User: The target is an AMP-binding domain-containing protein from Hyphomicrobium.

Target sequence: MRKSIGTSAALDIIGDFQDVLRDRLYEFEKCKDASPAAQFKVLHDLSTTAETLGLLELALASERLVYQLRYDPDAPYDSDLSAAVVDAGGRAIHAIEDYLRHASH

Starting nanobody, numbered sequentially: QVQLQESGGGLVQAGGSLRLSCVASGRSVSNDDMVWFRQAPGKERKFVAAIRKLATLEAESVKGRFTISRDNAKNTVHLQMNSLKPEDTAVYYCHSQTFDGSEAYWGKGTQVTVSS

Predicted complex (target, then binder):
């Protein structure tokens, strides 16, 4: 059973998660030339963060790239999957900013 | 321990369809990666498709023709194979792996043969 959280506390928690999400997206952009193990770690963390926040589009995009890295490692780097993560990340950040702005009124 | 049992393979003409099933037992695999691989004679085992929860990925060579899905109530994963080609002929293996990679299991495989 979920605990009841007051509105101000809930907004603080959501803001903290947005900061985590920004950090994960920054690390994703940095990991392009990293080792496969490092890339997997970044995408796993991003996927988990997105899932926790209910950001389905970002979670799905991240999981697809994780699958490629883990199960089809000889396939060429898929720039479409990578772009989908970036695009979904941008939409997710915007959606959270919009929610926080609206809820503060 | 997880045991995986594939079924649904067989002989089919090019352009035809088959539906493979992989039933897991031992524990729920609803949070595992569930993966189909295939191995043609004399070749290495190759990735076909993967699913965890709702996210899916198919290999480029089967994209648009094969669809992976799962039924968590039956602890089962499926591979719907449409527009089959002779080059799809292989033994198809079901594979499960926990997200952290600590457990991994393989089925015994099911033969798919596509005649021209």
């Amino acid at each position: 059973m979920r605990k009841s959280i007051g509105t101000s506390a809930a907004l603080d928690i959501i803001g903290d998660f947005q900061d985590v999400l920004r950090d994960r997206l920054y690390e994703f952009e940095k990991c392009k030339d990293a080792s496969p193990a490092a890339q997997f770690k970044v995408l796993h963390d991003l996927s988990t963060t997105a899932e926790t926040l209910g950001l389905l589009e970002l979670a799905l995009a991240s999981e697809r790239l994780v699958y490629q890295l883990r199960y089809d490692p000889d396939a060429p780097y898929d720039s479409d999957l990578s772009a989908a993560v970036v695009d979904a990340g941008g939409r997710a950040i915007h959606a959270i900013e919009d929610y926080l702005r609206h809820a503060s009124h | 321990q997880v045991q995986l049992q594939e079924s649904g393979g067989g002989l089919v003409q090019a352009g035809g369809s088959l539906r493979l099933s992989c039933v897991a037992s031992g524990r729920s695999v609803s949070n595992d990666d569930m993966v189909w691989f295939r191995q043609a004679p004399g070749k290495e085992r190759k990735f076909v498709a993967a699913i965890r929860k709702l996210a899916t990925l198919e290999a480029e060579s089967v994209k648009g023709r094969f669809t992976i899905s799962r039924d968590n109530a039956k602890n089962t994963v499926h591979l719907q194979m449409n527009s089959l080609k002779p080059e799809d002929t292989a033994v198809y293996y079901c594979h499960s792996q926990t997200f952290d990679g600590s457990e991994a299991y393989w089925g015994k495989g099911t033969q798919v043969t596509v005649s021209s």

Model: All structures and outcomes here are computed predictions, and none is confirmed by experiment.

User: In the binder, CDR1's D33 forms a salt bridge with target R70 and hydrogen-bonds to Y71. In CDR2, L54 rests on target L60 and T56 makes a backbone hydrogen bond with R64. Does D33→M + L54→W + T56→M outperform the starting design?

Model: No, it is predicted to bind far worse. No reliable pose emerges, so the new contacts are unknown and no single mutation can be blamed.

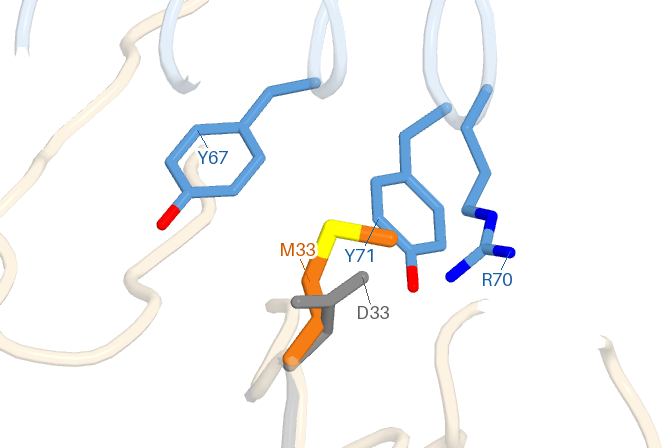
D33→M overlaid on the earlier pose near target Y67, R70 and Y71, with the old side chain gray, the new one orange and target residues blue. Throughout, dashed lines are the polar contacts of just the one model drawn; the discussion ignores those that don't recur across predictions.

User: In CDR2, I51 grazes target Y67, K53 pairs with E51, and L57 lies against Y67 and Q68. Is I51→L + K53→R + L57→D harmful or helpful?

Model: Harmful, the prediction suggests, and the placement is uncertain. Aspartate may be a poor substitute for leucine against a tyrosine ring.

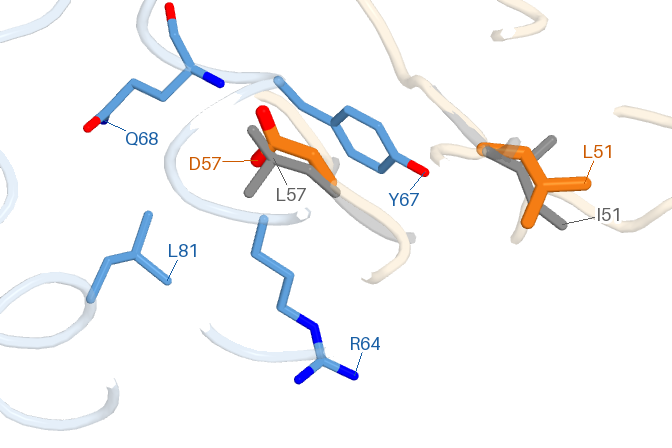
L57→D and I51→L overlaid on the earlier pose near target R64, Y67, Q68 and L81.

User: Binder A55 nestles against target L60 and E63, while CDR3's F99 touches H44. Would I51→V + A55→W + F99→I bind less well than the starting design?

Model: Yes, far less well in the prediction, with no dependable pose. Tryptophan might not fit where alanine sat, though it is not tested alone.

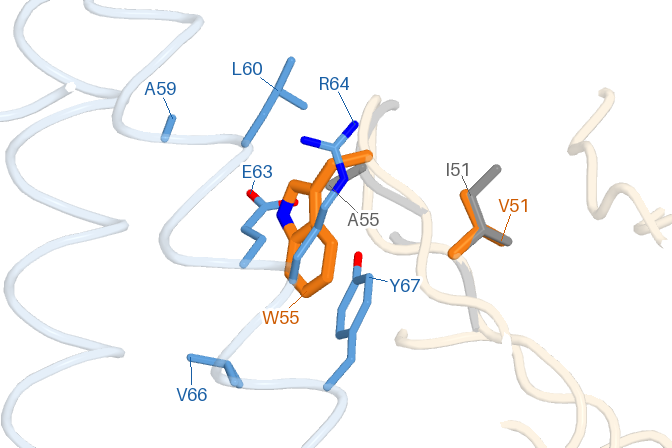
A55→W and I51→V overlaid on the earlier pose near target L60, E63, R64 and Y67.

User: Say we put D33→Y + L54→R into the binder, replacing residues that touch target R70 and Y71, and L60, respectively. Gain, loss or no real change?

Model: A large predicted loss, without a trustworthy pose. Arginine puts a charge where leucine met leucine, which could be costly, but the two effects cannot be separated.

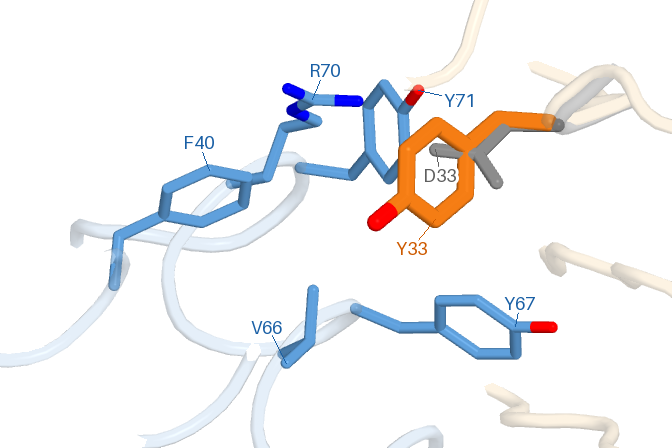
D33→Y overlaid on the earlier pose near target F40, V66, Y67, R70 and Y71.

User: Binder I51, A55 and T56 lie by target Y67, L60 and R64, respectively. How does I51→M + A55→W + T56→I compare with the starting design?

Model: Its predicted affinity falls short, and its position is unresolved. Crowding at binder position 55 is again a possibility.

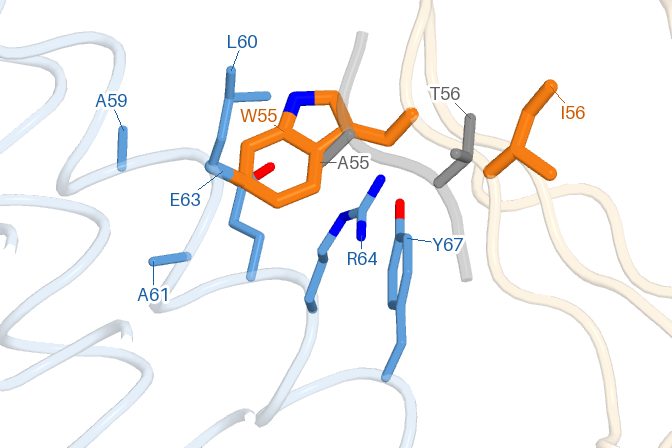
A55→W and T56→I near target L60, E63, R64 and Y67.

User: Binder L54 touches target L60, and L57 touches Y67 and Q68. How does L54→M + L57→V affect recognition?

Model: Recognition is predicted to suffer, and the complex is uncertain. Both replacements are hydrophobic, so shape may matter as well as greasiness.

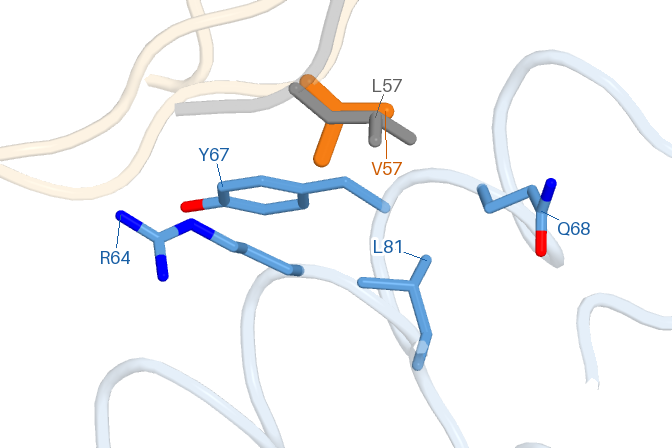
L57→V near target R64, Y67, Q68 and L81.

User: Binder R52 forms a salt bridge with target E63 and lies against Y67, while T56 has its backbone bond with R64. Does R52→Y + T56→D outperform the starting design?

Model: No, it is expected to underperform. The pose is unreliable, but tyrosine cannot supply the positive charge that paired with target E63, which may contribute.

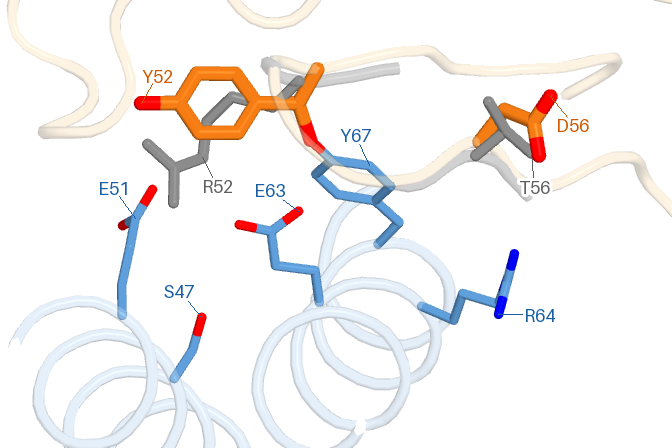
R52→Y and T56→D near target E51, E63, R64 and Y67.

User: Binder D33 meets target R70 and Y71, while L54 and A55 both touch L60. Is D33→L + L54→W + A55→V harmful or helpful?

Model: Very harmful, by the prediction. No convincing pose is found, though two enlarged neighbours might crowd the CDR2 loop.

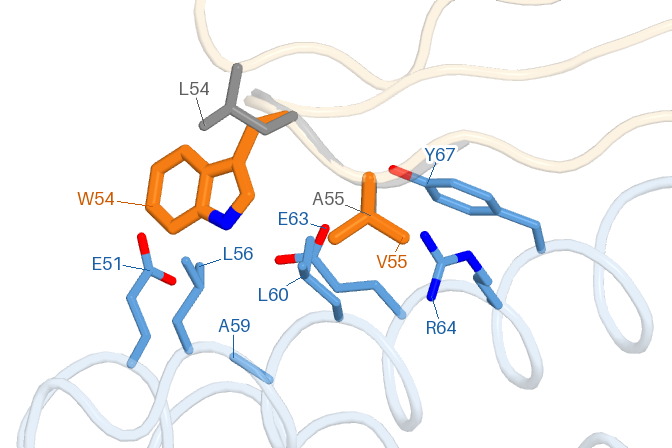
A55→V and L54→W overlaid on the earlier pose near target L56, L60, E63 and Y67.

User: Binder L57 sits against target Y67 and Q68, and F99 against H44. Would L57→R + F99→R bind less well than the starting design?

Model: Yes, weaker binding is predicted, with the arrangement left unclear. Both sites may prefer uncharged side chains against the target's rings.

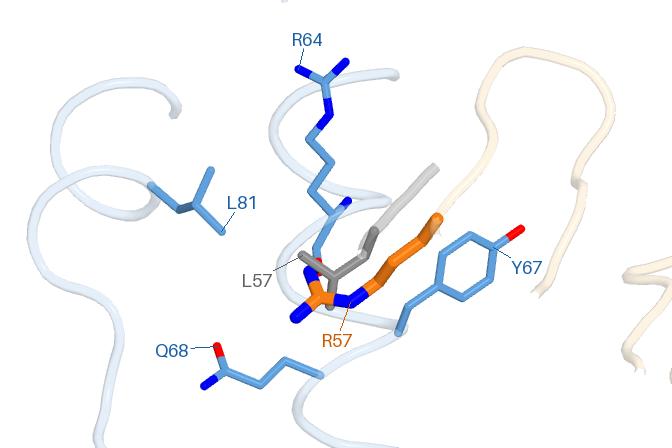
L57→R near target R64, Y67, Q68 and L81.

User: CDR1's V35 touches target Y71, and A55 makes a backbone hydrogen bond with Y67. Say we introduce V35→F + A55→P. Gain, loss or no real change?

Model: A large computed loss, with no settled pose. Phenylalanine could crowd target Y71, or proline could distort the CDR2 backbone.

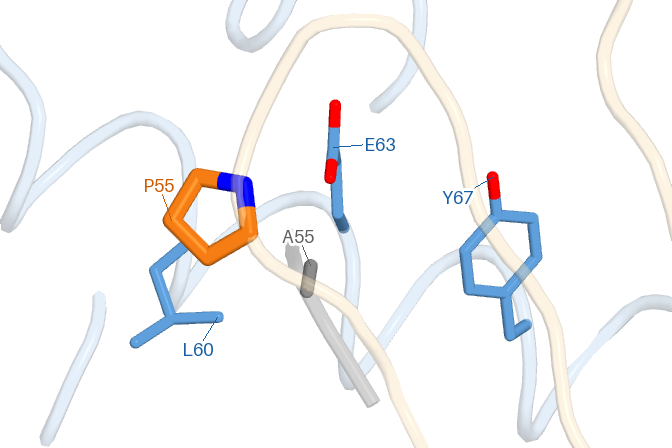
A55→P near target L60, E63 and Y67.

User: Binder D33 pairs with target R70, K53 pairs with E51, and CDR2's A59 has no stable contact. How does D33→Y + K53→R + A59→K compare with the starting design?

Model: It is predicted to bind better and becomes the best design so far. Y33 gives up the salt bridge but packs against target V66, Y67 and Y71. R53 keeps the pairing with target E51, and K59 adds one with D72. Binder Q97 gains a hydrogen bond to target Y71, although F99 loses its backbone bond with R70 and binder E44 comes near the like-charged D74.

The aromatic packing and new charge pair plausibly outweigh those costs. D33→Y and K53→R each appeared in a weaker mutant, so their partner mutations evidently matter.

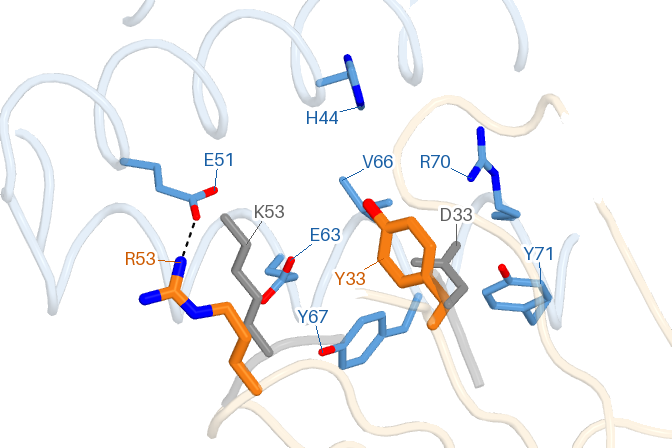
D33→Y and K53→R near target E51, V66, Y67, R70 and Y71.

User: In that design's CDR3, Q97 rests on target R70 and hydrogen-bonds to Y71, while F99 touches H44. How does Q97→E + F99→Y affect recognition?

Model: Predicted recognition improves greatly, and both mutations are carried forward. E97 keeps the bond to target Y71 and forms a salt bridge with R70, probably replacing the one D33 supplied. Y99 stays against target H44, adding a backbone hydrogen bond there and a hydrogen bond to T48. Either mutation could account for the gain.

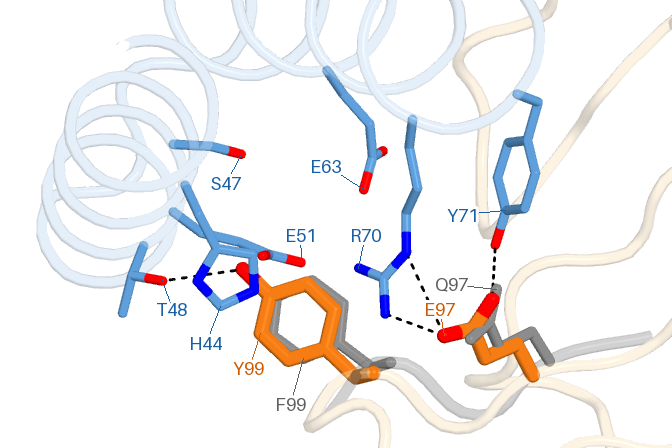
F99→Y and Q97→E near target H44, T48, R70 and Y71.

User: CDR1's D32 has no lasting contact, and E97 engages target R70 and Y71. Does D32→Y + E97→D outperform the best design so far?

Model: No, they are predicted to perform alike, so neither mutation is kept. Y32 makes no stable contact either, and D97 retains both partners, suggesting that charge matters more than length. Binder Y99 trades its hydrogen bonds with target H44 and T48 for packing on F40 and a backbone bond with R70.

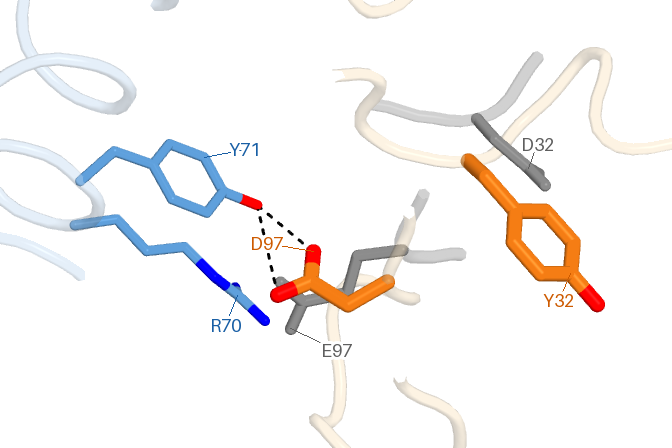
E97→D and D32→Y with target R70 and Y71.

User: Binder L54 now only brushes target L56 and L60, and CDR3's T98 has no consistent contact. Is L54→R + T98→P harmful or helpful?

Model: Very harmful, according to the prediction. R54 lies against target L56, P98 still has no stable contact, and Y99 loses its backbone bond with H44. Charge beside a leucine may be unfavorable, or proline may bend CDR3 out of position.

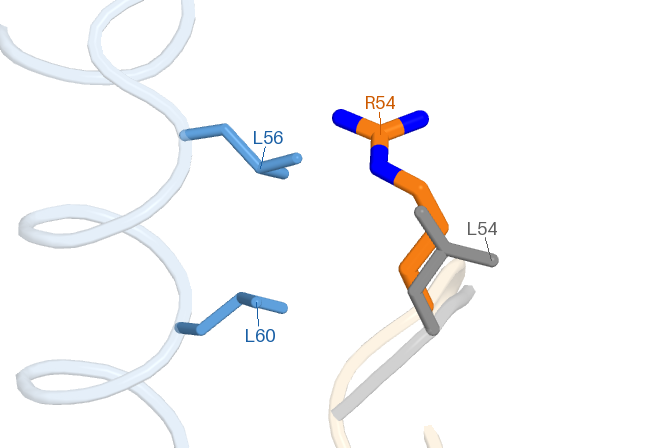
L54→R near target L56 and L60.

User: Binder I51 only skims target Y67, and T98 has no regular partner. Would I51→T + T98→Y bind less well than the best design so far?

Model: No, it is predicted to bind better and takes over as the best design so far. Neither new residue adds a contact, so the gain has no direct explanation. The loops may settle differently: binder Y33 now reaches target F40 and hydrogen-bonds to H44, and R53 gains a backbone bond with E63. Meanwhile binder R52 loses a salt bridge with target E51, and R52 and A55 lose some packing.

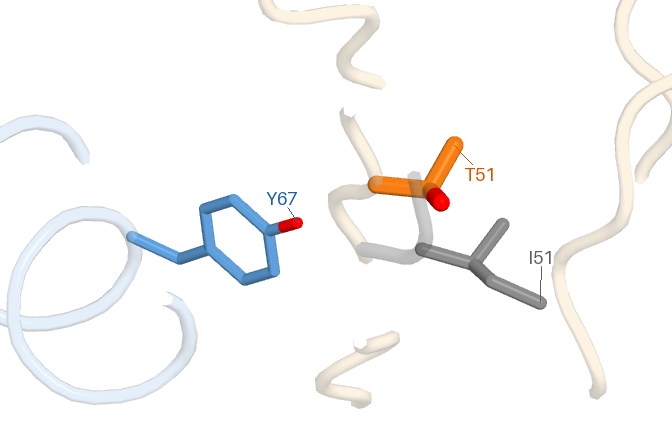
I51→T near target Y67.

User: Binder R53 forms a salt bridge with target E51, L54 now leans on E51 too, and both have backbone bonds with E63. Say we add R53→D + L54→V. Gain, loss or no real change?

Model: A large predicted loss. D53 only grazes target Y67, V54 moves onto L60, and Y33 loses F40 and H44. Placing an acid near target E51 and E63 probably replaces attraction with repulsion, though valine may share the blame.

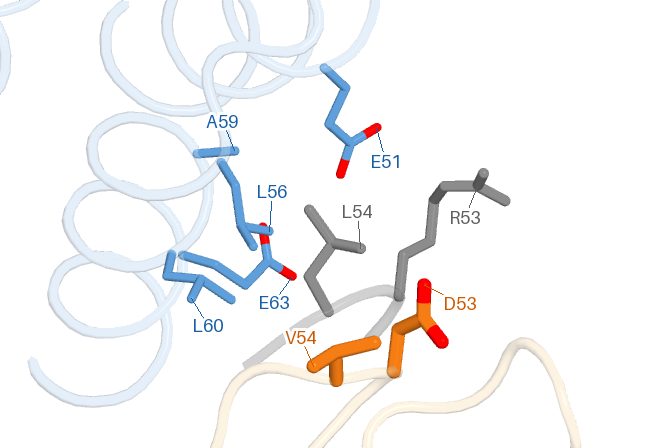
L54→V and R53→D near target E51, L56, L60 and E63.

User: Binder Y33 contacts target F40, H44, V66, Y67 and Y71, L54 touches E51 and E63, and Y99 rests on H44. How does Y33→V + L54→F + Y99→T compare with the best design so far?

Model: Its predicted affinity falls far short. V33 reaches only target Y67 and Y71, F54 hardly meets L56 and L60, and T99 has just a backbone bond with H44. Binder R53 and A55 also lose their backbone bonds with target E63. The smaller side chains at 33 and 99 probably leave the surface around target H44 poorly covered.

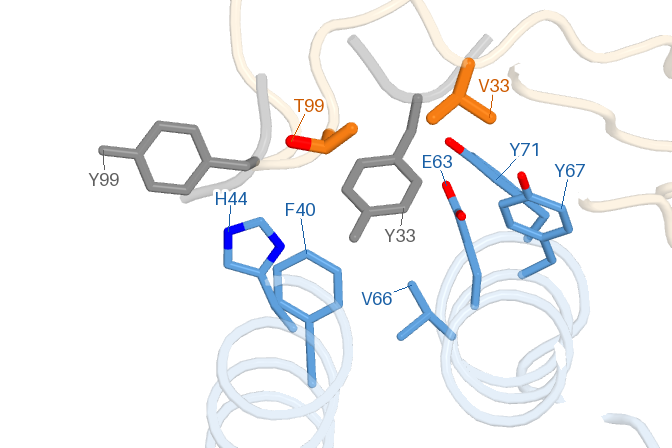
Y33→V and Y99→T near target F40, H44, V66, Y67 and Y71.

User: Which design is best overall?

Model: The one with D33→Y + I51→T + K53→R + A59→K + Q97→E + T98→Y + F99→Y. It is predicted to bind far better than the start, with a confidently modelled interface.

Final sequence: QVQLQESGGGLVQAGGSLRLSCVASGRSVSNDYMVWFRQAPGKERKFVAATRRLATLEKESVKGRFTISRDNAKNTVHLQMNSLKPEDTAVYYCHSEYYDGSEAYWGKGTQVTVSS

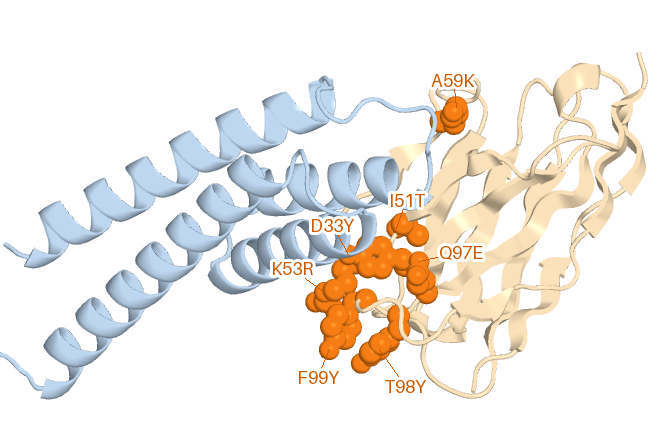
The final complex, with the target pale blue, the binder pale orange and side chains that differ from the start as orange spheres.

User: What does this target want from a binder?

Model: The predictions favor close packing around target Y67 and Y71, supplied by binder Y33, V35, F37, F47, A50 and L57, with aromatic rings at 33 and 99 covering target H44.

They also favor matched charges around that core. Binder R52 and R53 meet target E63 and E51, K59 and framework K46 meet the acidic loop at D72 and D74, and an acid at 97 meets R70. Either glutamate or aspartate appears to serve there. Binder T51 and Y98 accompany a gain but seem to act indirectly.

The predictions favor leaving binder L54, A55, T56 and L57 alone, since this stretch makes backbone hydrogen bonds with the target helix and every mutant altering it fares worse. They also argue against removing the positive charge at 52 or 53, adding bulk at 35, shrinking the rings at 33 and 99, or putting proline at 98. Because mutations always come in groups, each preference remains an inference.